User: The target is a cupin type-2 domain-containing protein from Burkholderiales, and the binder is a nanobody.

Target sequence: MNVTRSHEGQTVQVLGDRVTIKLPSDQSTHGLSIVTVHVPPGSGTPCVTHAQEEEVYFVLEGELLMHTPTERHHLQAGDMVHLPPLTPHGYRNPGEQPACFLAWTVGGPMDRFFVKMAESVHELPRDLDRMQAVMAEHGVECVS

Starting design: EVQLVESGGGLVQAGGSLRLSCVASGIELSHGYRAWYRQPPGNERDWVATIFRGRTDYADSVKGRFTVSRDNAKNTLYLQMNSLEPEDTATYYCWDFLEMIWGQGTLVTVSS

Computed backbone of the complex, before any changes:
């Protein structure tokens, strides 16, 4: 039995978001990774797909807007979204308060993707080429 | 649907000023990452300025002359361009990180 306390876990900054790794994929027999994502107002990601990863986001605090070119879904604390592989999705904090969600991932090491993004991408647009390279390396594609 | 529409371009004499506007629709209020780029005739698109949650940053060639700002109530991004030079002649585009979209562009021509 492995306990991770609320203040424990490797924490990385991915552009505007703070990602804390609660369960690294290499410490799970079936490649499960679990992170928390703190999203300041206005922060988020473009719409992307993941080639192999299946994800679930569960909102812990605040509001989260899930978006694609054609869809918008507002989530509140307690709401969940399931994201099978190749499902287009982006997220954004549309509110004026911080948001936080828990993300479960299987089928690929998404925790490693977050670490690599944090190591390689610090400022946009200066690091846009680096961002695209890390995304390609991890099977992440932008959808527009 | 999400759109970015630039306006405010035109012909201006060197040393003059223009203010460009970029109106977003289909996106609600955002403190998100937005930028101005420009494409001089026959050249690639160059970064001009960025705004993200009140932080601004500028290309060296425009520092002190250009100012980016936004009006969240109007969902509008502005680029104030002062002390314009002929090398500022370009089509100016706004860009949104979260939607990964460009506007149609507005042409600025600076005559000597």
């Amino acid at each position: 039995m492995n306990v991770t306390r609320s203040h424990e876990g490797q924490t990385v900054q991915v552009l505007g978001d703070r990602v804390t790794i609660k369960l690294p994929s290499d410490q799970s027999t079936h490649g499960l990774s679990i992170v928390t994502v703190h999203v300041p107002p206005g922060s988020g990601t473009p719409c992307v797909t993941h080639a192999q990863e299946e994800e679930v986001y569960f909102v812990l605090e605040g509001e989260l807007l899930m978006h694609t070119p054609t869809e918008r879904h507002h989530l509140q604390a307690g709401d969940m979204v399931h994201l099978p592989p190749l499902t287009p999705h982006g997220y954004r904090n549309p509110g004026e308060q911080p948001a936080c969600f828990l993300a479960w991932t299987v089928g690929g090491p998404m925790d490693r993707f977050f670490v690599k993004m944090a190591e390689s991408v610090h400022e946009l647009p200066r690091d846009l080429d680096r961002m695209q390279a890390v995304m390609a390396e991890h099977g992440v594609e932008c959808v527009s | 649907e999400v759109q970015l529409v630039e306006s405010g371009g035109g012909l201006v004499q060197a040393g003059g000023s223009l203010r460009l506007s970029c109106v977003a629709s289909g996106i609600e209020l955002s403190h998100g990452y937005r930028a101005w780029y420009r494409q001089p005739p026959g050249n690639e698109r160059d970064w001009v300025a960025t705004i993200f949650r009140g932080r601004t940053d500028y290309a060296d060639s425009v520092k002190g002359r250009f100012t980016v700002s936004r009006d969240n109530a109007k969902n509008t991004l502005y680029l104030q361009m002062n002390s314009l030079e002929p090398e500022d002649t370009a089509t100016y585009y706004c860009w949104d990180f979260l939607e990964m979209i460009w506007g149609q562009g507005t042409l600025v021509t600076v005559s000597s």

How does this design sit on the target?

Model: All the structures and binding outcomes here are computed, not measured. Numbering runs sequentially along each chain rather than following an antibody scheme.

In the binder's CDR3 loop, Phe97 rests against target Leu15, Pro46, Leu124 and Met131. Leu98 lies on target Gly44, Thr45 and Arg92, Glu99 forms a salt bridge with target Arg72, and Met100 meets target Pro46. CDR1 and CDR2 both reach the target's Pro40 to Gly42 stretch, while framework residues Tyr37 and Trp47 cover target Pro125.

Each candidate makes substitutions in the running best binder, initially this design.

User: What's the verdict on H31R with Y33I?

Model: Unfavourable, with weaker predicted binding. In CDR1, His31 contacts target Pro41 and Gly42 and hydrogen-bonds to target Glu96, while Tyr33 leans on target Leu124. The candidate has no reliable pose, so its contacts are unknown, and neither substitution can be singled out.

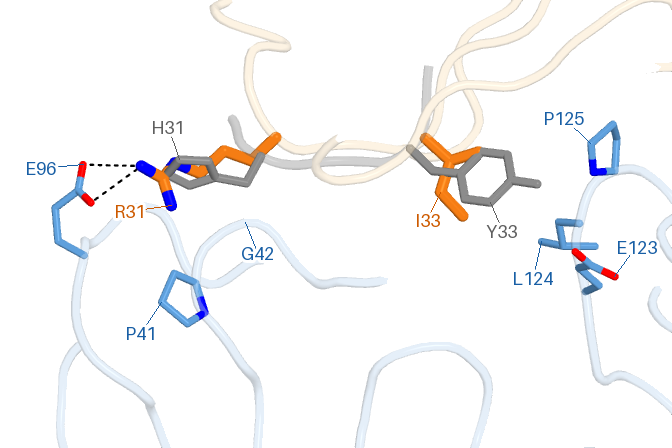
H31R and Y33I near target Pro41, Glu96 and Leu124, with old side chains gray, new ones orange and target residues blue. In every panel, a dashed line is a polar contact in that particular model; the description keeps to bonds found in a majority of the models.

User: Does H31N weaken or strengthen binding to the target?

Model: Neither; predicted binding is steady. Asn31 keeps target Pro41 but gives up Gly42 and the hydrogen bond to Glu96, suggesting that those two interactions contribute little. The running best keeps histidine.

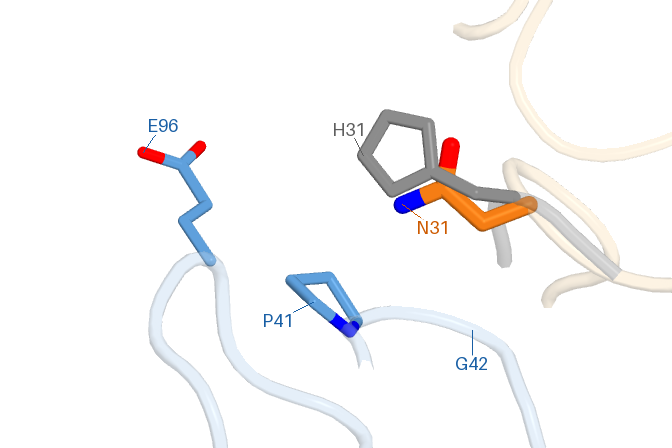
H31N beside target Pro41, Gly42 and Glu96.

User: Is the variant with S30G and H31Y predicted to strengthen or weaken binding?

Model: Neither; predicted binding stays about the same. Gly30 loses serine's glancing contact with target Gly42, and Tyr31 holds only target Pro41. This part of CDR1 seems to accept quite different side chains, though neither substitution is kept.

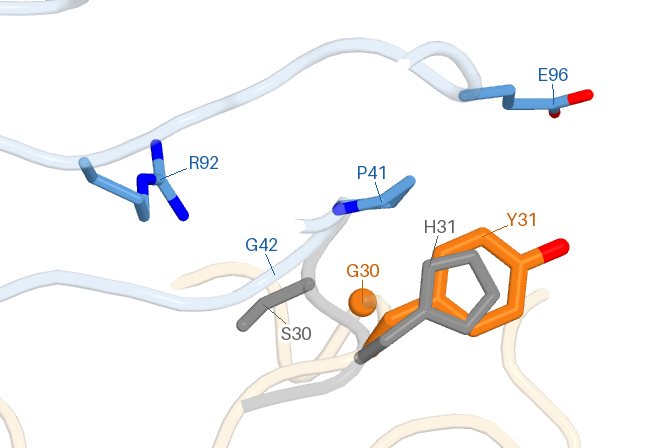
S30G and H31Y near target Pro41, Gly42, Arg92 and Glu96.

User: What's the verdict on I27F with F97M?

Model: Unfavourable: modelled binding weakens. Ile27 lies against target Arg92, and Phe97 occupies the hydrophobic patch around target Leu15 and Leu124. The candidate cannot be placed with confidence. Flexible methionine may replace a flat ring poorly, but the added bulk at binder position 27 could also be responsible.

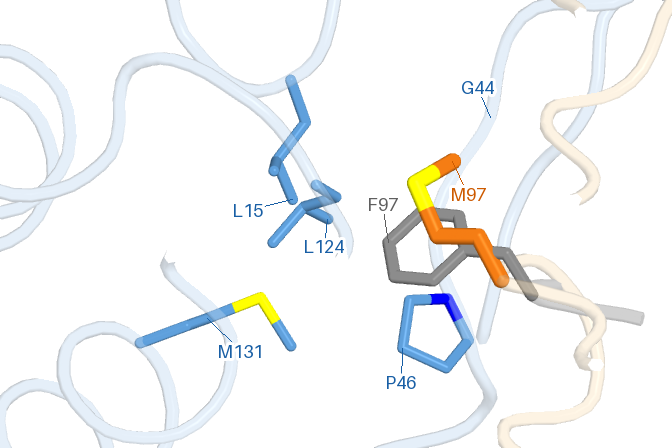
F97M among target Leu15, Pro46, Leu124 and Met131.

User: Does Y33Q alone weaken or strengthen binding?

Model: It weakens predicted binding. Tyr33 offers target Leu124 a broad ring, and with glutamine no dependable pose emerges. A smaller, polar amide is plausibly a poorer partner for that leucine.

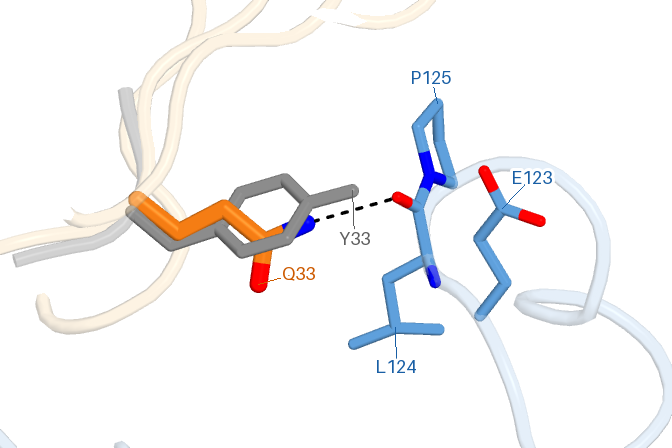
Y33Q beside target Glu123, Leu124 and Pro125.

User: Is Y33L with F52L predicted to strengthen or weaken binding?

Model: Neither; the prediction is about level. Leu33 preserves the contact with target Leu124, so a ring appears unnecessary there. In CDR2, Leu52 loses phenylalanine's contact with target Gly16. Gains elsewhere may compensate: a backbone hydrogen bond from binder Glu28 to target Arg92, and packing of binder Trp47 and Arg53 against target Arg126 and Pro41, respectively. The starting design remains the running best.

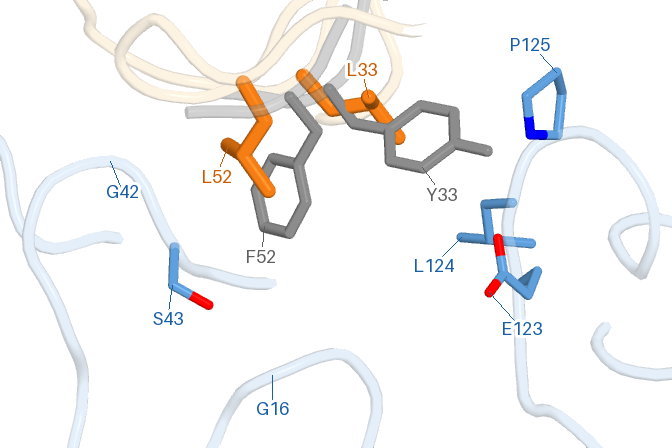
Y33L and F52L near target Gly16, Ser43 and Leu124.

User: What's the verdict on G26W with L98V?

Model: Favourable: predicted binding improves, and this becomes the running best. Val98 keeps target Gly44 and Arg92 while trading Thr45 for His67, and binder Asp96 gains a salt bridge with target Arg92. Trp26 in CDR1 only grazes target Arg72, as glycine does. Compact, branched valine may fit these target strands better, although the pair does not isolate its effect.

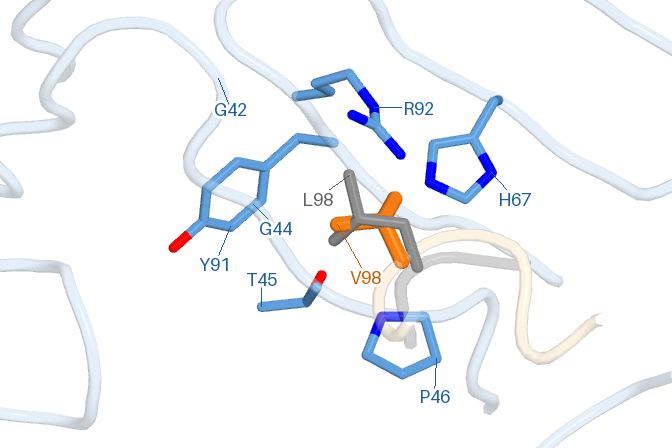
L98V among target Gly44, Thr45, His67 and Arg92.

User: Does E28Q with V98T weaken or strengthen binding?

Model: It weakens computed binding, so both are dropped. Binder residue 28 merely brushes target Arg92 either way. Thr98 retains target His67 and Arg92 but loses Gly44. Threonine resembles valine with a hydroxyl replacing a methyl, which hints that this site prefers a nonpolar group, though losing Glu28's charge may also matter.

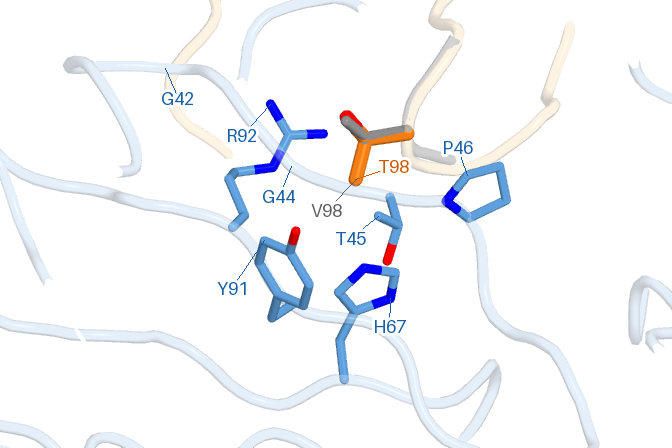
V98T beside target Gly44, His67 and Arg92.

User: Is the variant with R53Q and M100Q predicted to strengthen or weaken binding?

Model: Predicted to strengthen it, and both carry forward. Gln53 in CDR2 touches target Pro40 just as arginine does. Gln100 keeps target Pro46 but loses methionine's contact with Cys142, while binder Leu29 settles against target Arg92. These contacts don't clearly explain the gain.

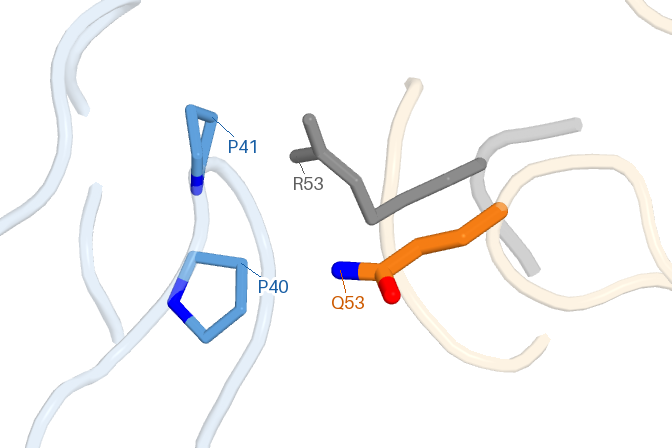
R53Q next to target Pro40 and Pro41.

User: What's the verdict on L29F with Y58T?

Model: Neutral. Predicted binding is essentially unchanged, and the running best stands. Binder residue 29 leaves target Arg92 for Pro41 and Glu96, adding a backbone hydrogen bond with Gly42. Thr58 keeps tyrosine's backbone bond to target Arg126. Binder Glu28 gains a salt bridge to target Arg92 and binder His31 hydrogen-bonds to target Pro41, while binder Trp26 leaves target Arg72. CDR1 seems to rearrange without net benefit.

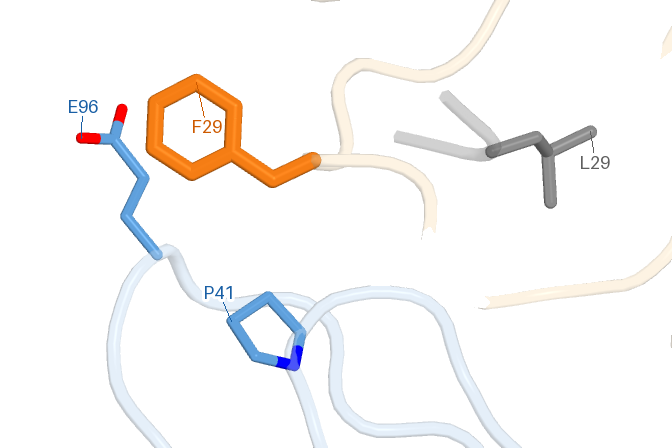
L29F near target Pro41 and Glu96, with the old binder laid onto the new pose.

User: Does G32P with F52M weaken or strengthen binding?

Model: It greatly weakens predicted binding. Gly32's light contacts with target Gly42 and Arg92 disappear, as does Phe52's packing against target Gly16, although binder Ser30 gains a hydrogen bond to target Glu96. Since the Leu52 candidate tolerates losing target Gly16, proline's constraint on the CDR1 backbone is the likelier cause, though it is not tested alone.

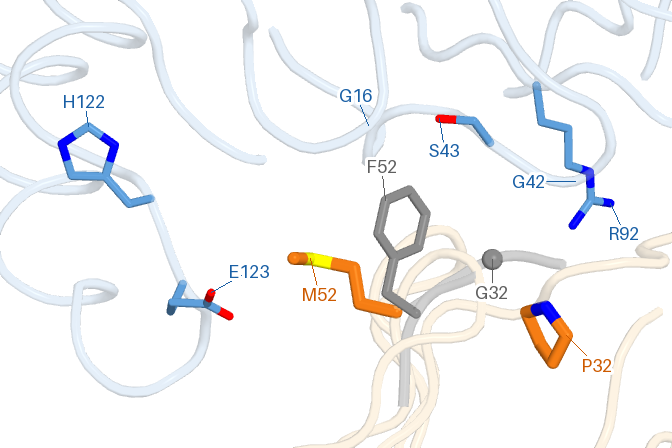
G32P and F52M near target Gly16, Gly42 and Arg92.

User: Is W26G with Y33R predicted to strengthen or weaken binding?

Model: Predicted to strengthen it, giving a new running best. Arg33 still lies against target Leu124 and adds a hydrogen bond to the backbone of target Leu15. Its long hydrocarbon stem probably supplies the packing while its tip donates the bond. Restoring Gly26 removes a contact with target Arg72, so tryptophan looks dispensable, but the gain belongs to the pair.

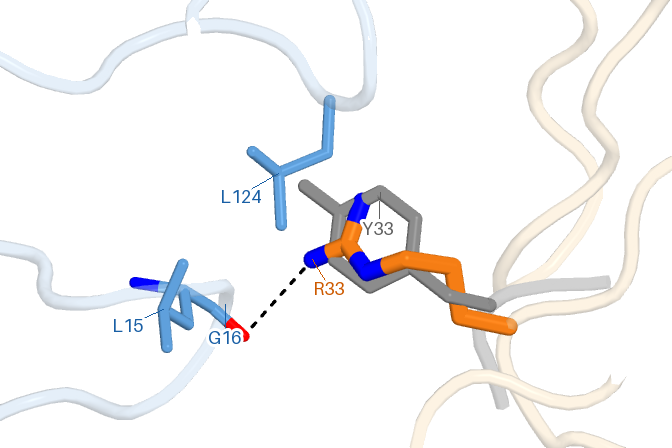
Y33R beside target Leu15, Gly16 and Leu124.

User: What's the verdict on I27F with E99Q?

Model: Very unfavourable, with far weaker predicted binding. Phe27 loses isoleucine's faint contacts with target Leu65 and Arg92, and neutral Gln99 loses the salt bridge to target Arg72. Binder Asp96 and Val98 also let go of target Arg92. Glu99's charge may anchor CDR3, but both candidates containing Phe27 fare badly, so the ring may share the blame.

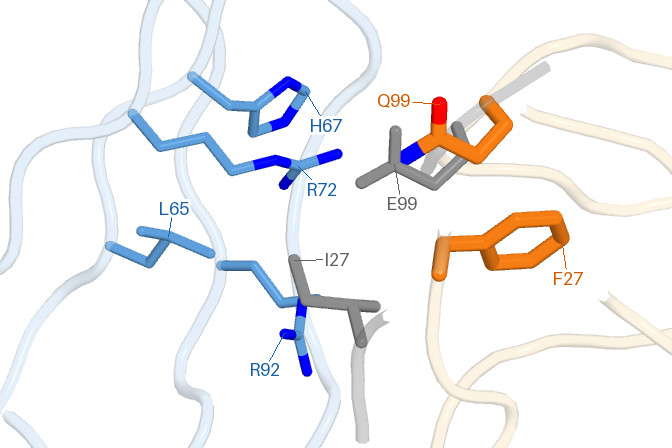
I27F and E99Q near target Leu65, His67, Arg72 and Arg92.

User: Does V98R weaken or strengthen binding?

Model: It sharply weakens modelled binding. In the running best, Val98 nestles among target Gly44, Thr45, His67 and Arg92. With arginine, there is no trustworthy pose. A long, positive side chain probably crowds the site and repels target Arg92.

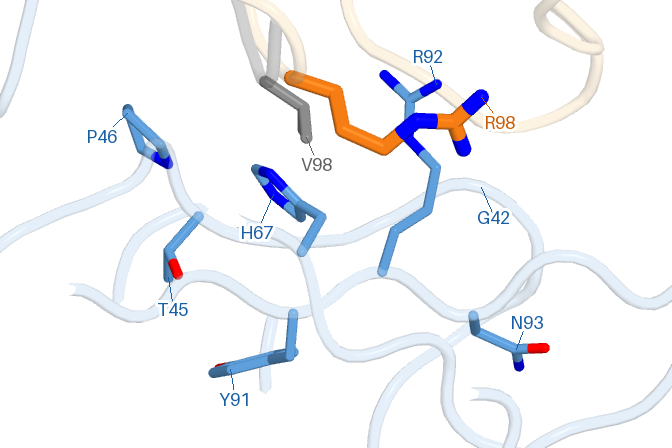
V98R laid onto the earlier design's pose, near target Thr45, His67 and Arg92.

User: Is H31Y with V98E predicted to strengthen or weaken binding?

Model: Predicted to weaken it by a wide margin. Glu98 keeps target Gly44, Thr45 and Arg92 but loses His67, and both it and binder Glu99 form salt bridges with target Arg92. Tyr31 contacts target Pro41, Gly42 and Glu96 without histidine's hydrogen bond. As an earlier candidate tolerates Tyr31, suspicion falls on Glu98: burying its charge may cost more than the bridges repay. The running best is unchanged.

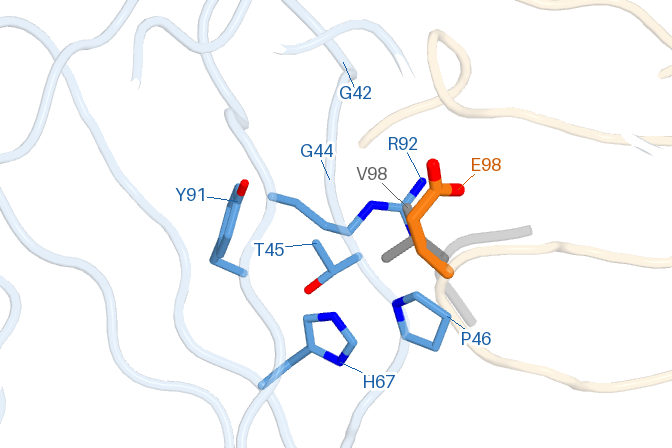
V98E among target Gly44, Thr45, His67 and Arg92.

User: What's the verdict on E28D?

Model: Favourable: predicted binding improves, and Asp28 joins the running best. Glu28 in CDR1 only skims target Arg92 and Pro94. The shorter aspartate sits near target Glu96, a like charge that would normally repel it, so the contacts don't explain this gain.

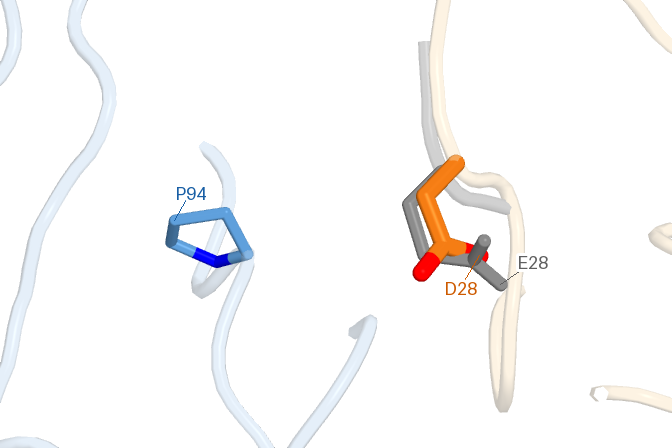
E28D near target Pro94.

User: Does H31G with D96E weaken or strengthen binding?

Model: Neither; computed binding holds steady, and the pair is not kept. Gly31 loses the hydrogen bond to target Glu96 and only brushes target Pro41, Gly42 and Ser43. The binder's own Glu96 preserves the salt bridge with target Arg92, suggesting that either acid can reach. Binder Asp28 also no longer sits close to target Glu96, which may offset a loss.

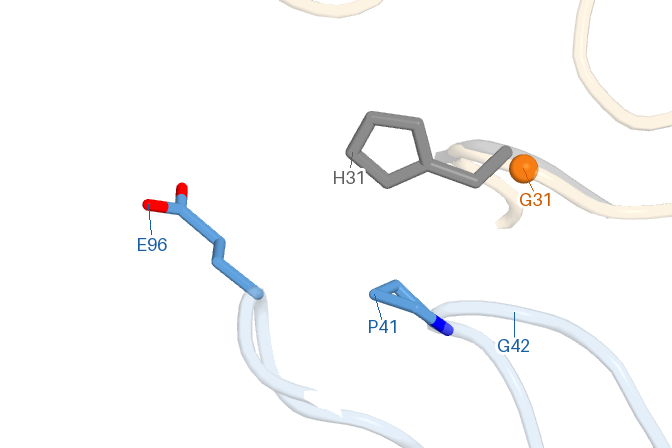
H31G beside target Pro41, Gly42 and Glu96.

User: Is H31L with F97L predicted to strengthen or weaken binding?

Model: Predicted to weaken it severely. Leu97 holds target Leu124 but no longer reaches Leu15 or Pro46. Leu31 touches target Pro41 and Glu96 without a hydrogen bond. Binder Gln53 also loses its bond to the backbone of target Pro41, and binder Arg34 approaches the like-charged target Arg92. Given the range tolerated at binder position 31, losing the Phe97 ring is the more plausible cause.

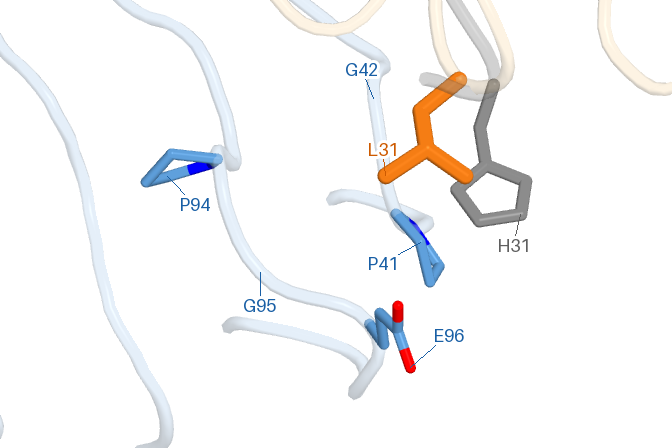
H31L near target Pro41, Gly42, Pro94 and Glu96.

User: Which design is best overall?

Model: The one carrying E28D, Y33R, R53Q, L98V and M100Q. Its predicted binding is far better than the starting design's, and its interface is modelled with confidence.

Final design: EVQLVESGGGLVQAGGSLRLSCVASGIDLSHGRRAWYRQPPGNERDWVATIFQGRTDYADSVKGRFTVSRDNAKNTLYLQMNSLEPEDTATYYCWDFVEQIWGQGTLVTVSS

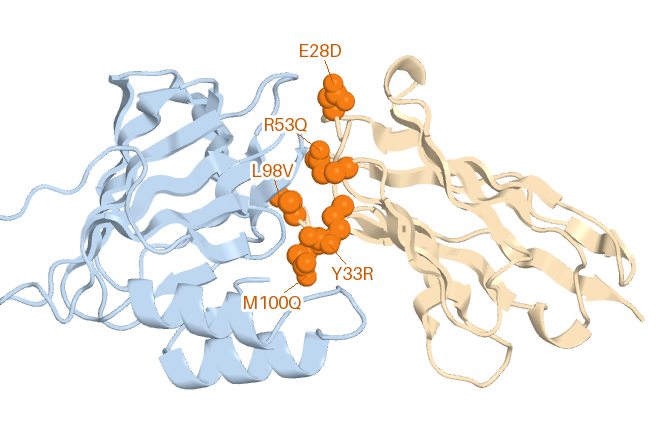
The whole final complex, with the target pale blue, the binder pale orange and side chains that differ from the start as orange spheres.

User: What does this target want from a binder?

Model: The predictions favour a CDR3 with a nonpolar centre flanked by acids. Binder Phe97 spans target Leu15, Pro46 and Leu124, and compact Val98 fits beside target His67 and Arg92. Aspartate or glutamate at binder position 96 pairs with target Arg92, and binder Glu99 with target Arg72.

At binder position 33, they favour a side chain that can lie against target Leu124, with arginine also reaching the backbone of target Leu15. Binder Trp47 covers target Pro125 and Arg126, though it is never varied. Among the binder's other residues, Asp28 helps on its own, Gln53 and Gln100 help as a pair, and position 31 accepts several alternatives.

The predictions argue against charge at binder position 98 and glutamine at 33. On evidence from paired substitutions only, they also discourage Thr98, Pro32, Phe27, replacing the Phe97 ring and neutralising Glu99.